# Nanobody design against a Lokiarchaeota ferredoxin-type protein

The target is a 4Fe-4S ferredoxin-type domain-containing protein from Candidatus Lokiarchaeota.

Target sequence: MNNKEGTFFSPKMKIVEVCHKCRACVYACPVKAIKWGVGEIIVDRFKCAQYVLKKGECFNCVAECHQGAIALEEYELKDGKIKKK

Starting nanobody binder, numbered sequentially along its chain: QVQLVESGGGSVQAGGSLRLSCAASGSISNINIRAWFRQAPGKGREGVAVIAPRAYYADAVKGRFTISQDNAKNTLYLQMNSLKPEDTAMYYCAAARRYSREWRKLRPETFNYWGQGTQVTVSS

In silico complex, binder last:
Amino acid sequence: MNNKEGTFFSPKMKIVEVCHKCRACVYACPVKAIKWGVGEIIVDRFKCAQYVLKKGECFNCVAECHQGAIALEEYELKDGKIKKK
Amino acid sequence: QVQLVESGGGSVQAGGSLRLSCAASGSISNINIRAWFRQAPGKGREGVAVIAPRAYYADAVKGRFTISQDNAKNTLYLQMNSLKPEDTAMYYCAAARRYSREWRKLRPETFNYWGQGTQVTVSS
Repeated sequence: MNNKEGTFFSPKMKIVEVCHKCRACVYACPVKAIKWGVGEIIVDRFKCAQYVLKKGECFNCVAECHQGAIALEEYELKDGKIKKK
Repeated sequence: QVQLVESGGGSVQAGGSLRLSCAASGSISNINIRAWFRQAPGKGREGVAVIAPRAYYADAVKGRFTISQDNAKNTLYLQMNSLKPEDTAMYYCAAARRYSREWRKLRPETFNYWGQGTQVTVSS
């Protein structure tokens, strides 16, 4: 397991009210870090971080959200813990 | 609707600095991409810088210009240092709701909302 650390951008549903619940963001994720929860997305930020820190950046999920309900926010993975910056 | 209003333009001598501001109002909660464009006399509109959420710059301005934003004030900024006469242009603020895989190419057709522009004139 290649555990890169540092800052990364990860999706968060900002505006539930504009979400059409299409699940395009779930299907767009290359590492299946996004699941559909109760009325909004649930993000496994560790899976997301490992992909983004390895690849440099990722926009797959937010690019498929035509309503703009999901935006990228900055997080930090340090000492095995993830904190929103 | 979304309204974008630029300010901070003006005249300055080469080597000088200016800071542009772009205040956003209206239905802005799902604006995800913010950018600056410029248009020099006799030329097409070209991209200068974009935040999404990392900053990317046109080669001509790298190291001299800094894009930033203050989410609390819904305001986008462009700090322009070491200005050159070729930076003379009308500067436009732009915004988009949807992320685009083409946003780093600074294509104007990917932006939904535009300001009226603020003139920047750099004399030698």

All structures and binding outcomes here are computed predictions, not assay results.

## Binder loops CDR3 and CDR2

Problem 1. Arg104Tyr changes CDR3 of the starting design, our reference, which has no reliable placement on the target. Is this version predicted to bind better?

Solution. No, they are on par. Its placement is also uncertain, so contacts cannot be compared.

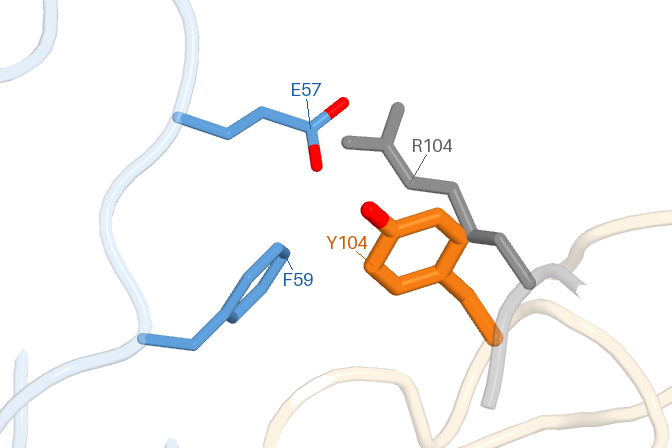
Arg104Tyr with target Glu57 and Phe59; close-ups show the old side chain gray, the new one orange and target residues blue. Only one of the repeated predictions is pictured each time, with dashes for its possible hydrogen bonds; the description keeps to bonds found in a majority of the models.

Problem 2. Arg98Gly removes a CDR3 side chain whose partners are still unknown. What is the likely effect?

Solution. A predicted loss in binding. Neither version docks convincingly, leaving the cause open.

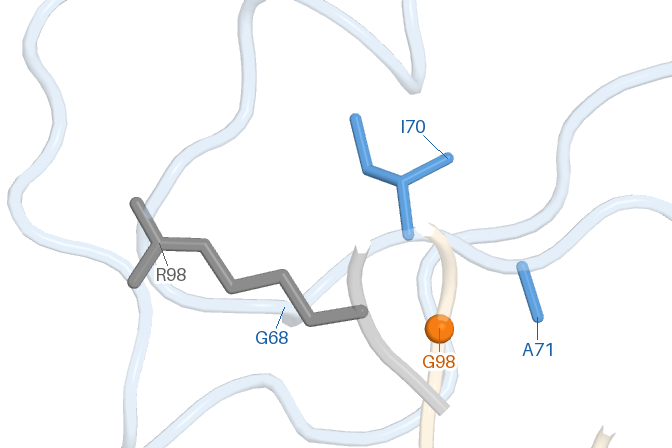
Arg98Gly with target Gly68, Ile70 and Ala71, the old binder overlaid on the new pose.

Problem 3. Pro53Ala replaces a CDR2 proline with no established contacts. Does it reduce predicted affinity?

Solution. Yes, it does. Placement stays unresolved, but proline may help hold the loop's shape.

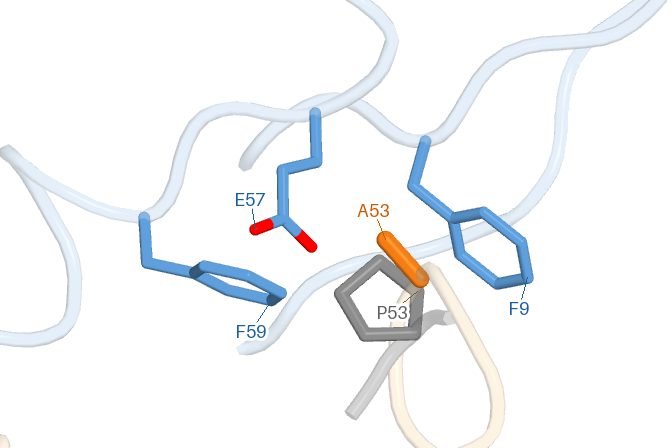
Pro53Ala with target Phe9, Glu57 and Phe59, the old binder overlaid on the new pose.

Problem 4. Tyr99Trp enlarges a CDR3 aromatic whose contacts are likewise uncertain. Does modelled binding improve?

Solution. No, it declines. Tryptophan may be too bulky, though no dependable complex supports that explanation.

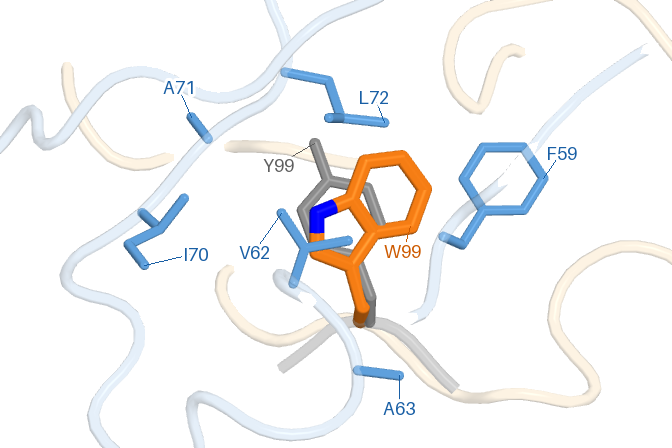
Tyr99Trp with target Phe59, Val62, Ala63, Ile70, Ala71 and Leu72.

## Binder loop CDR1

Problem 5. Ser29Asp puts a negative charge on a CDR1 position with no known partner. Is this version predicted to bind better?

Solution. Yes, and it becomes the reference. The binder now has a credible placement, with Asp29 against target Ile15. Attraction to neighboring target Lys14 could contribute, although no salt bridge appears.

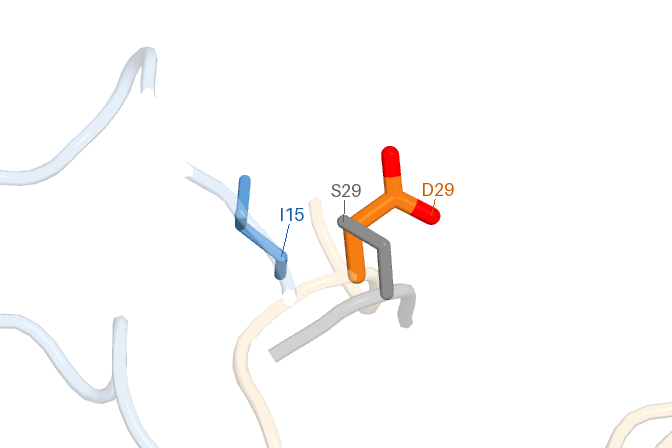
Ser29Asp with target Ile15.

## CDR3 near target His66

Problem 6. Arg97Ser shortens a side chain that grazes target His66, Gln67 and Gly68. What is the likely effect?

Solution. A large predicted loss, and the binder no longer settles reliably on the target. Such light contacts hardly explain this; arginine may also support CDR3's shape.

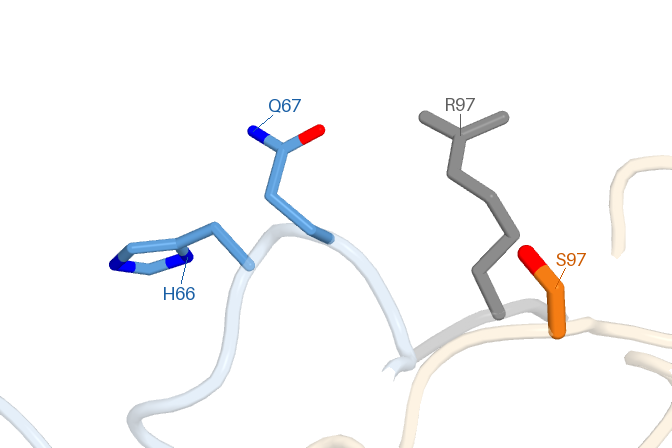
Arg97Ser with target His66 and Gln67.

Problem 7. Arg98Trp replaces an arginine that hydrogen-bonds to target Ala63's backbone and lies against Ala63 and His66. Does it reduce predicted affinity?

Solution. Yes, sharply, and the placement becomes uncertain. A rigid indole probably cannot reproduce arginine's flexible reach to that backbone.

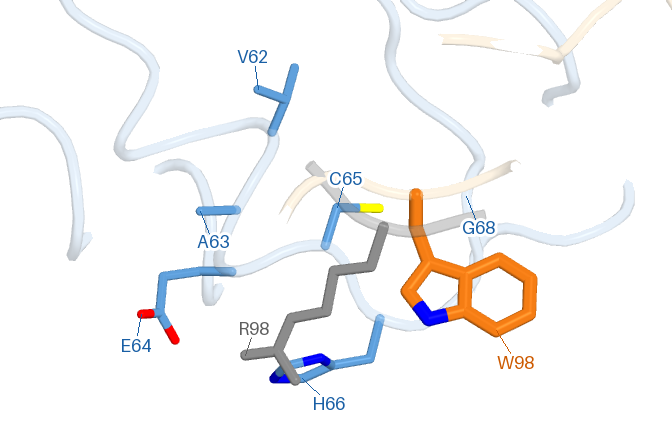
Arg98Trp with target Val62 through His66 and Gly68.

Problem 8. Arg98Tyr offers a smaller ring in place of the same contacts with target Ala63 and His66. Does modelled binding improve?

Solution. No, it declines steeply, again without a trustworthy placement. Glycine and both aromatics fare worse here, suggesting that arginine's combination of length, charge and hydrogen-bond donors matters.

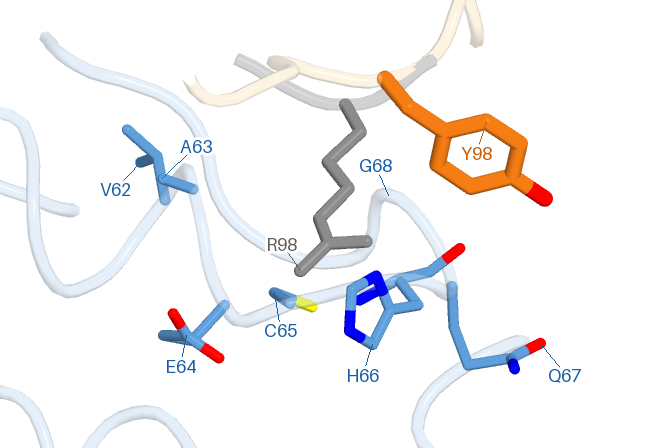
Arg98Tyr with target Val62 through Gly68.

## CDR2 and the middle of CDR3

Problem 9. Pro53Gly removes a ring that rests on target Phe9, Phe59 and Leu72. Is this version predicted to bind better?

Solution. No, it is far poorer, and its docking is unresolved. Like alanine, glycine probably offers this hydrophobic patch too little surface while loosening the loop.

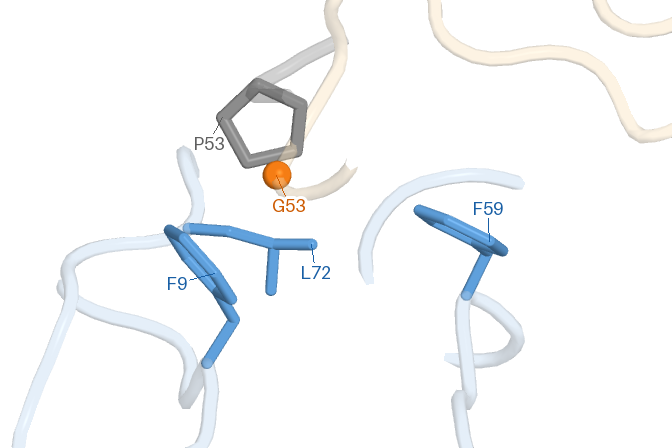
Pro53Gly with target Phe9, Phe59 and Leu72.

Problem 10. Ala52Met lengthens a CDR2 side chain that only brushes target Phe59. What is the likely effect?

Solution. A large predicted gain, giving a new reference. Met52 packs against Phe59, and binder Tyr56 gains a hydrogen bond to target Glu57. Meanwhile, binder Trp103 loses its packing with Phe59, and binder Arg104 its salt bridge to Glu57. Flexible, nonpolar methionine plausibly covers the ring well enough to outweigh those losses.

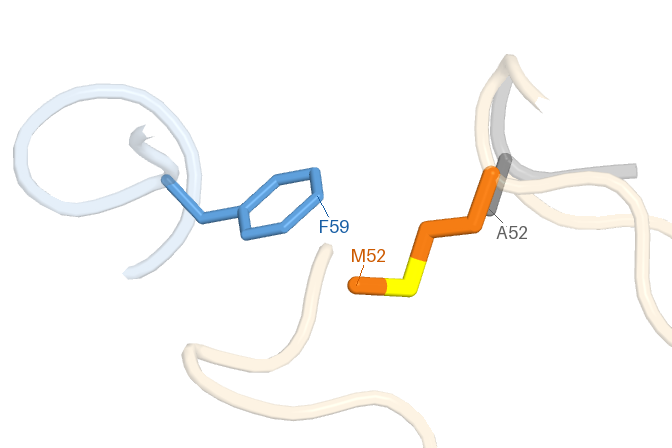
Ala52Met with target Phe59.

Problem 11. Trp103Pro replaces a CDR3 tryptophan that now lacks a steady target contact. Does it reduce predicted affinity?

Solution. No, it raises it, and this becomes the reference. Pro103 sits against target Phe59. Its compact ring may fit better alongside binder Met52 and stiffen the loop.

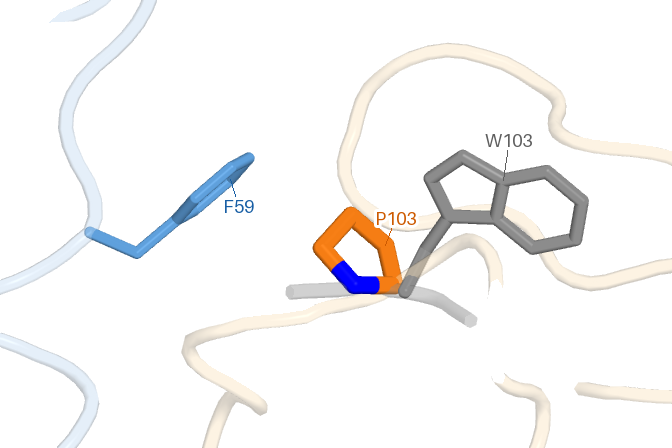
Trp103Pro with target Phe59.

Problem 12. Ser100Glu adds charge to a CDR3 position in glancing contact with target Phe59 and Ala63. Does modelled binding improve?

Solution. No, it is on a par, so the reference keeps serine. Glu100 only skims Phe59, suggesting a peripheral position.

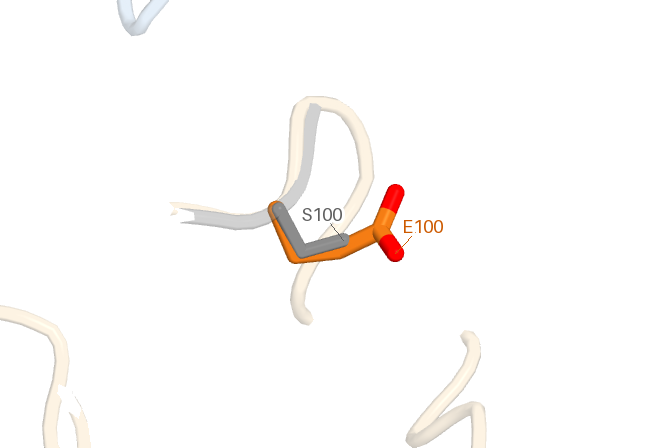
Ser100Glu, with no target residue close enough to draw.

## Near target Glu57 and Lys14

Problem 13. Tyr56Phe removes the hydroxyl from a CDR2 residue that hydrogen-bonds to target Glu57. Is this version predicted to bind better?

Solution. No, it is poorer. Phe56 makes only faint contact with Glu57, probably because it has no donor for the carboxylate.

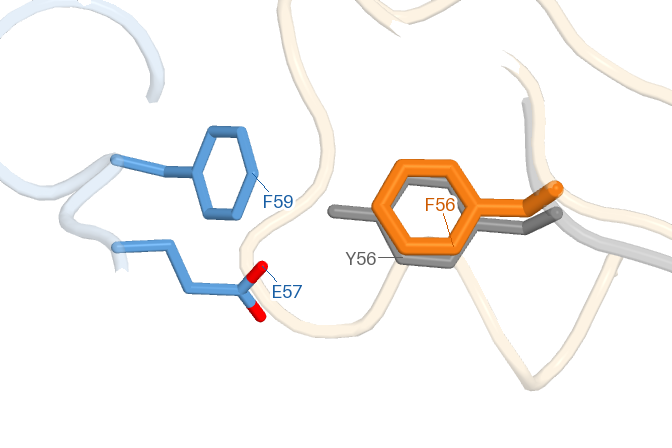
Tyr56Phe with target Glu57 and Phe59.

Problem 14. Asp29Glu lengthens the CDR1 acid, whose backbone hydrogen-bonds to target Lys14 in the current reference. What is the likely effect?

Solution. No real change is predicted, and aspartate stays. Glu29 leans on target Ile15 instead. The shared negative charge may matter more than the exact contact.

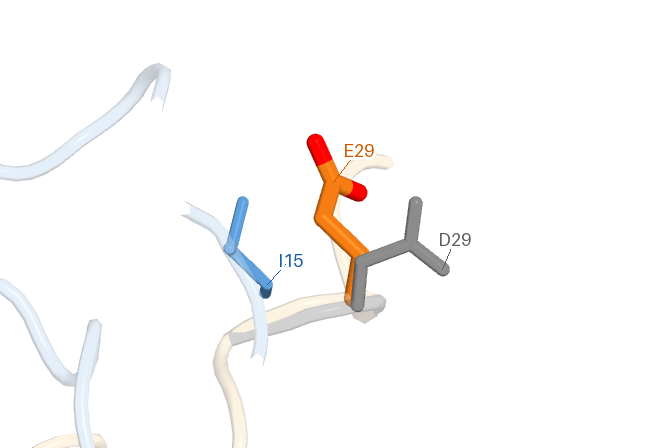
Asp29Glu with target Ile15.

Problem 15. Arg104Leu replaces a CDR3 arginine that, in this reference, again forms a salt bridge with target Glu57. Does it reduce predicted affinity?

Solution. No, it leaves it about as is, and arginine is retained. Leu104 finds no lasting partner, while binder Tyr56 gains packing against Glu57. As with tyrosine at 104, little changes, so the bridge seems dispensable.

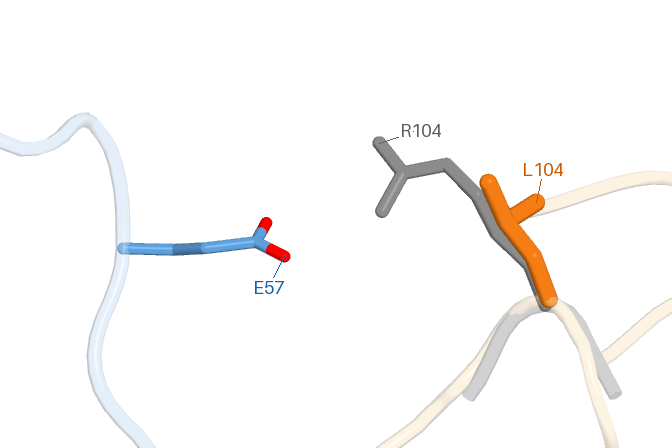
Arg104Leu with target Glu57.

Problem 16. Tyr56Lys puts a positive charge where tyrosine hydrogen-bonds to target Glu57. Does modelled binding improve?

Solution. No, it declines greatly, even though Lys56 forms a salt bridge with Glu57 and binder Pro53 gains packing against target Phe59. These contacts do not explain the loss. Taken with Tyr56Phe, it suggests that both ring and hydroxyl matter.

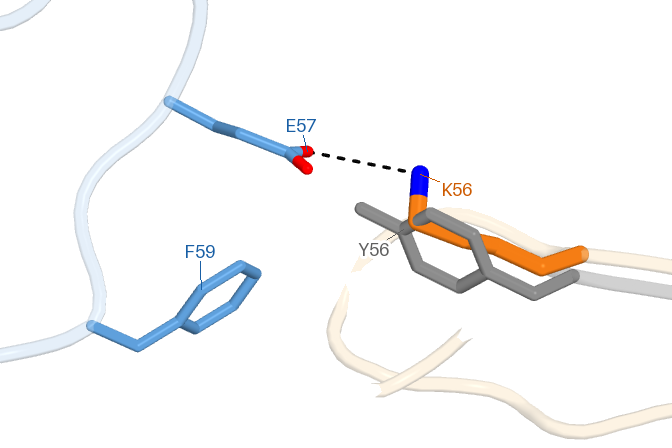
Tyr56Lys with target Glu57 and Phe59.

## What this target wants from a binder

The best design carries Ser29Asp/Ala52Met/Trp103Pro. It is predicted to bind far better than the start, with moderate confidence in the modelled interface.

Its sequence: QVQLVESGGGSVQAGGSLRLSCAASGSIDNINIRAWFRQAPGKGREGVAVIMPRAYYADAVKGRFTISQDNAKNTLYLQMNSLKPEDTAMYYCAAARRYSREPRKLRPETFNYWGQGTQVTVSS

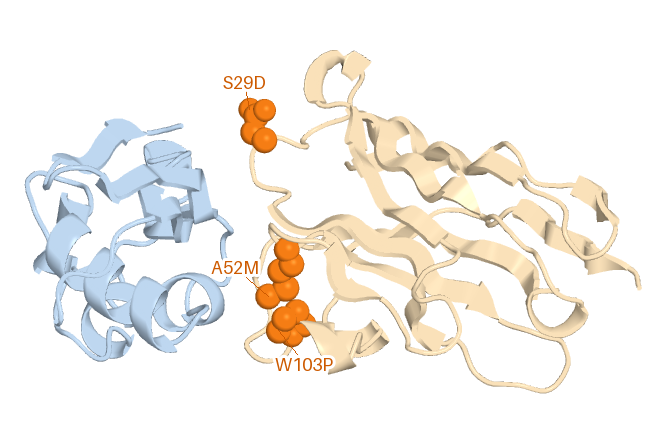
The whole final complex, target pale blue and binder pale orange, with side chains that differ from the start as orange spheres.

The predictions favor nonpolar cover for the target's hydrophobic patch: binder Met52 and Pro103 on Phe59, and binder Pro53 on Phe9 and Leu72. Beside these, binder Tyr99 packs against target Val62, Ala71 and Leu72 and hydrogen-bonds to Leu72's backbone.

They also favor long hydrogen-bond donors in CDR3. Arg97 reaches the backbone of target His66, and Arg98 bonds to target Ala63's backbone and to His66. Binder Arg101 engages target Asn60 and Glu64, and binder Asn30 and Asn32 bond to the backbones of target Gln67 and Gly68 respectively, though no trial tests these three.

Elsewhere on the binder, the predictions favor an acid at 29, near target Lys14 and Ile15, and tyrosine at 56, facing target Glu57. Positions 100 and 104 tolerate the changes tried. They argue against shrinking Pro53 or Arg97, replacing Arg98, enlarging Tyr99, or trading Tyr56 for a bare ring or a salt bridge.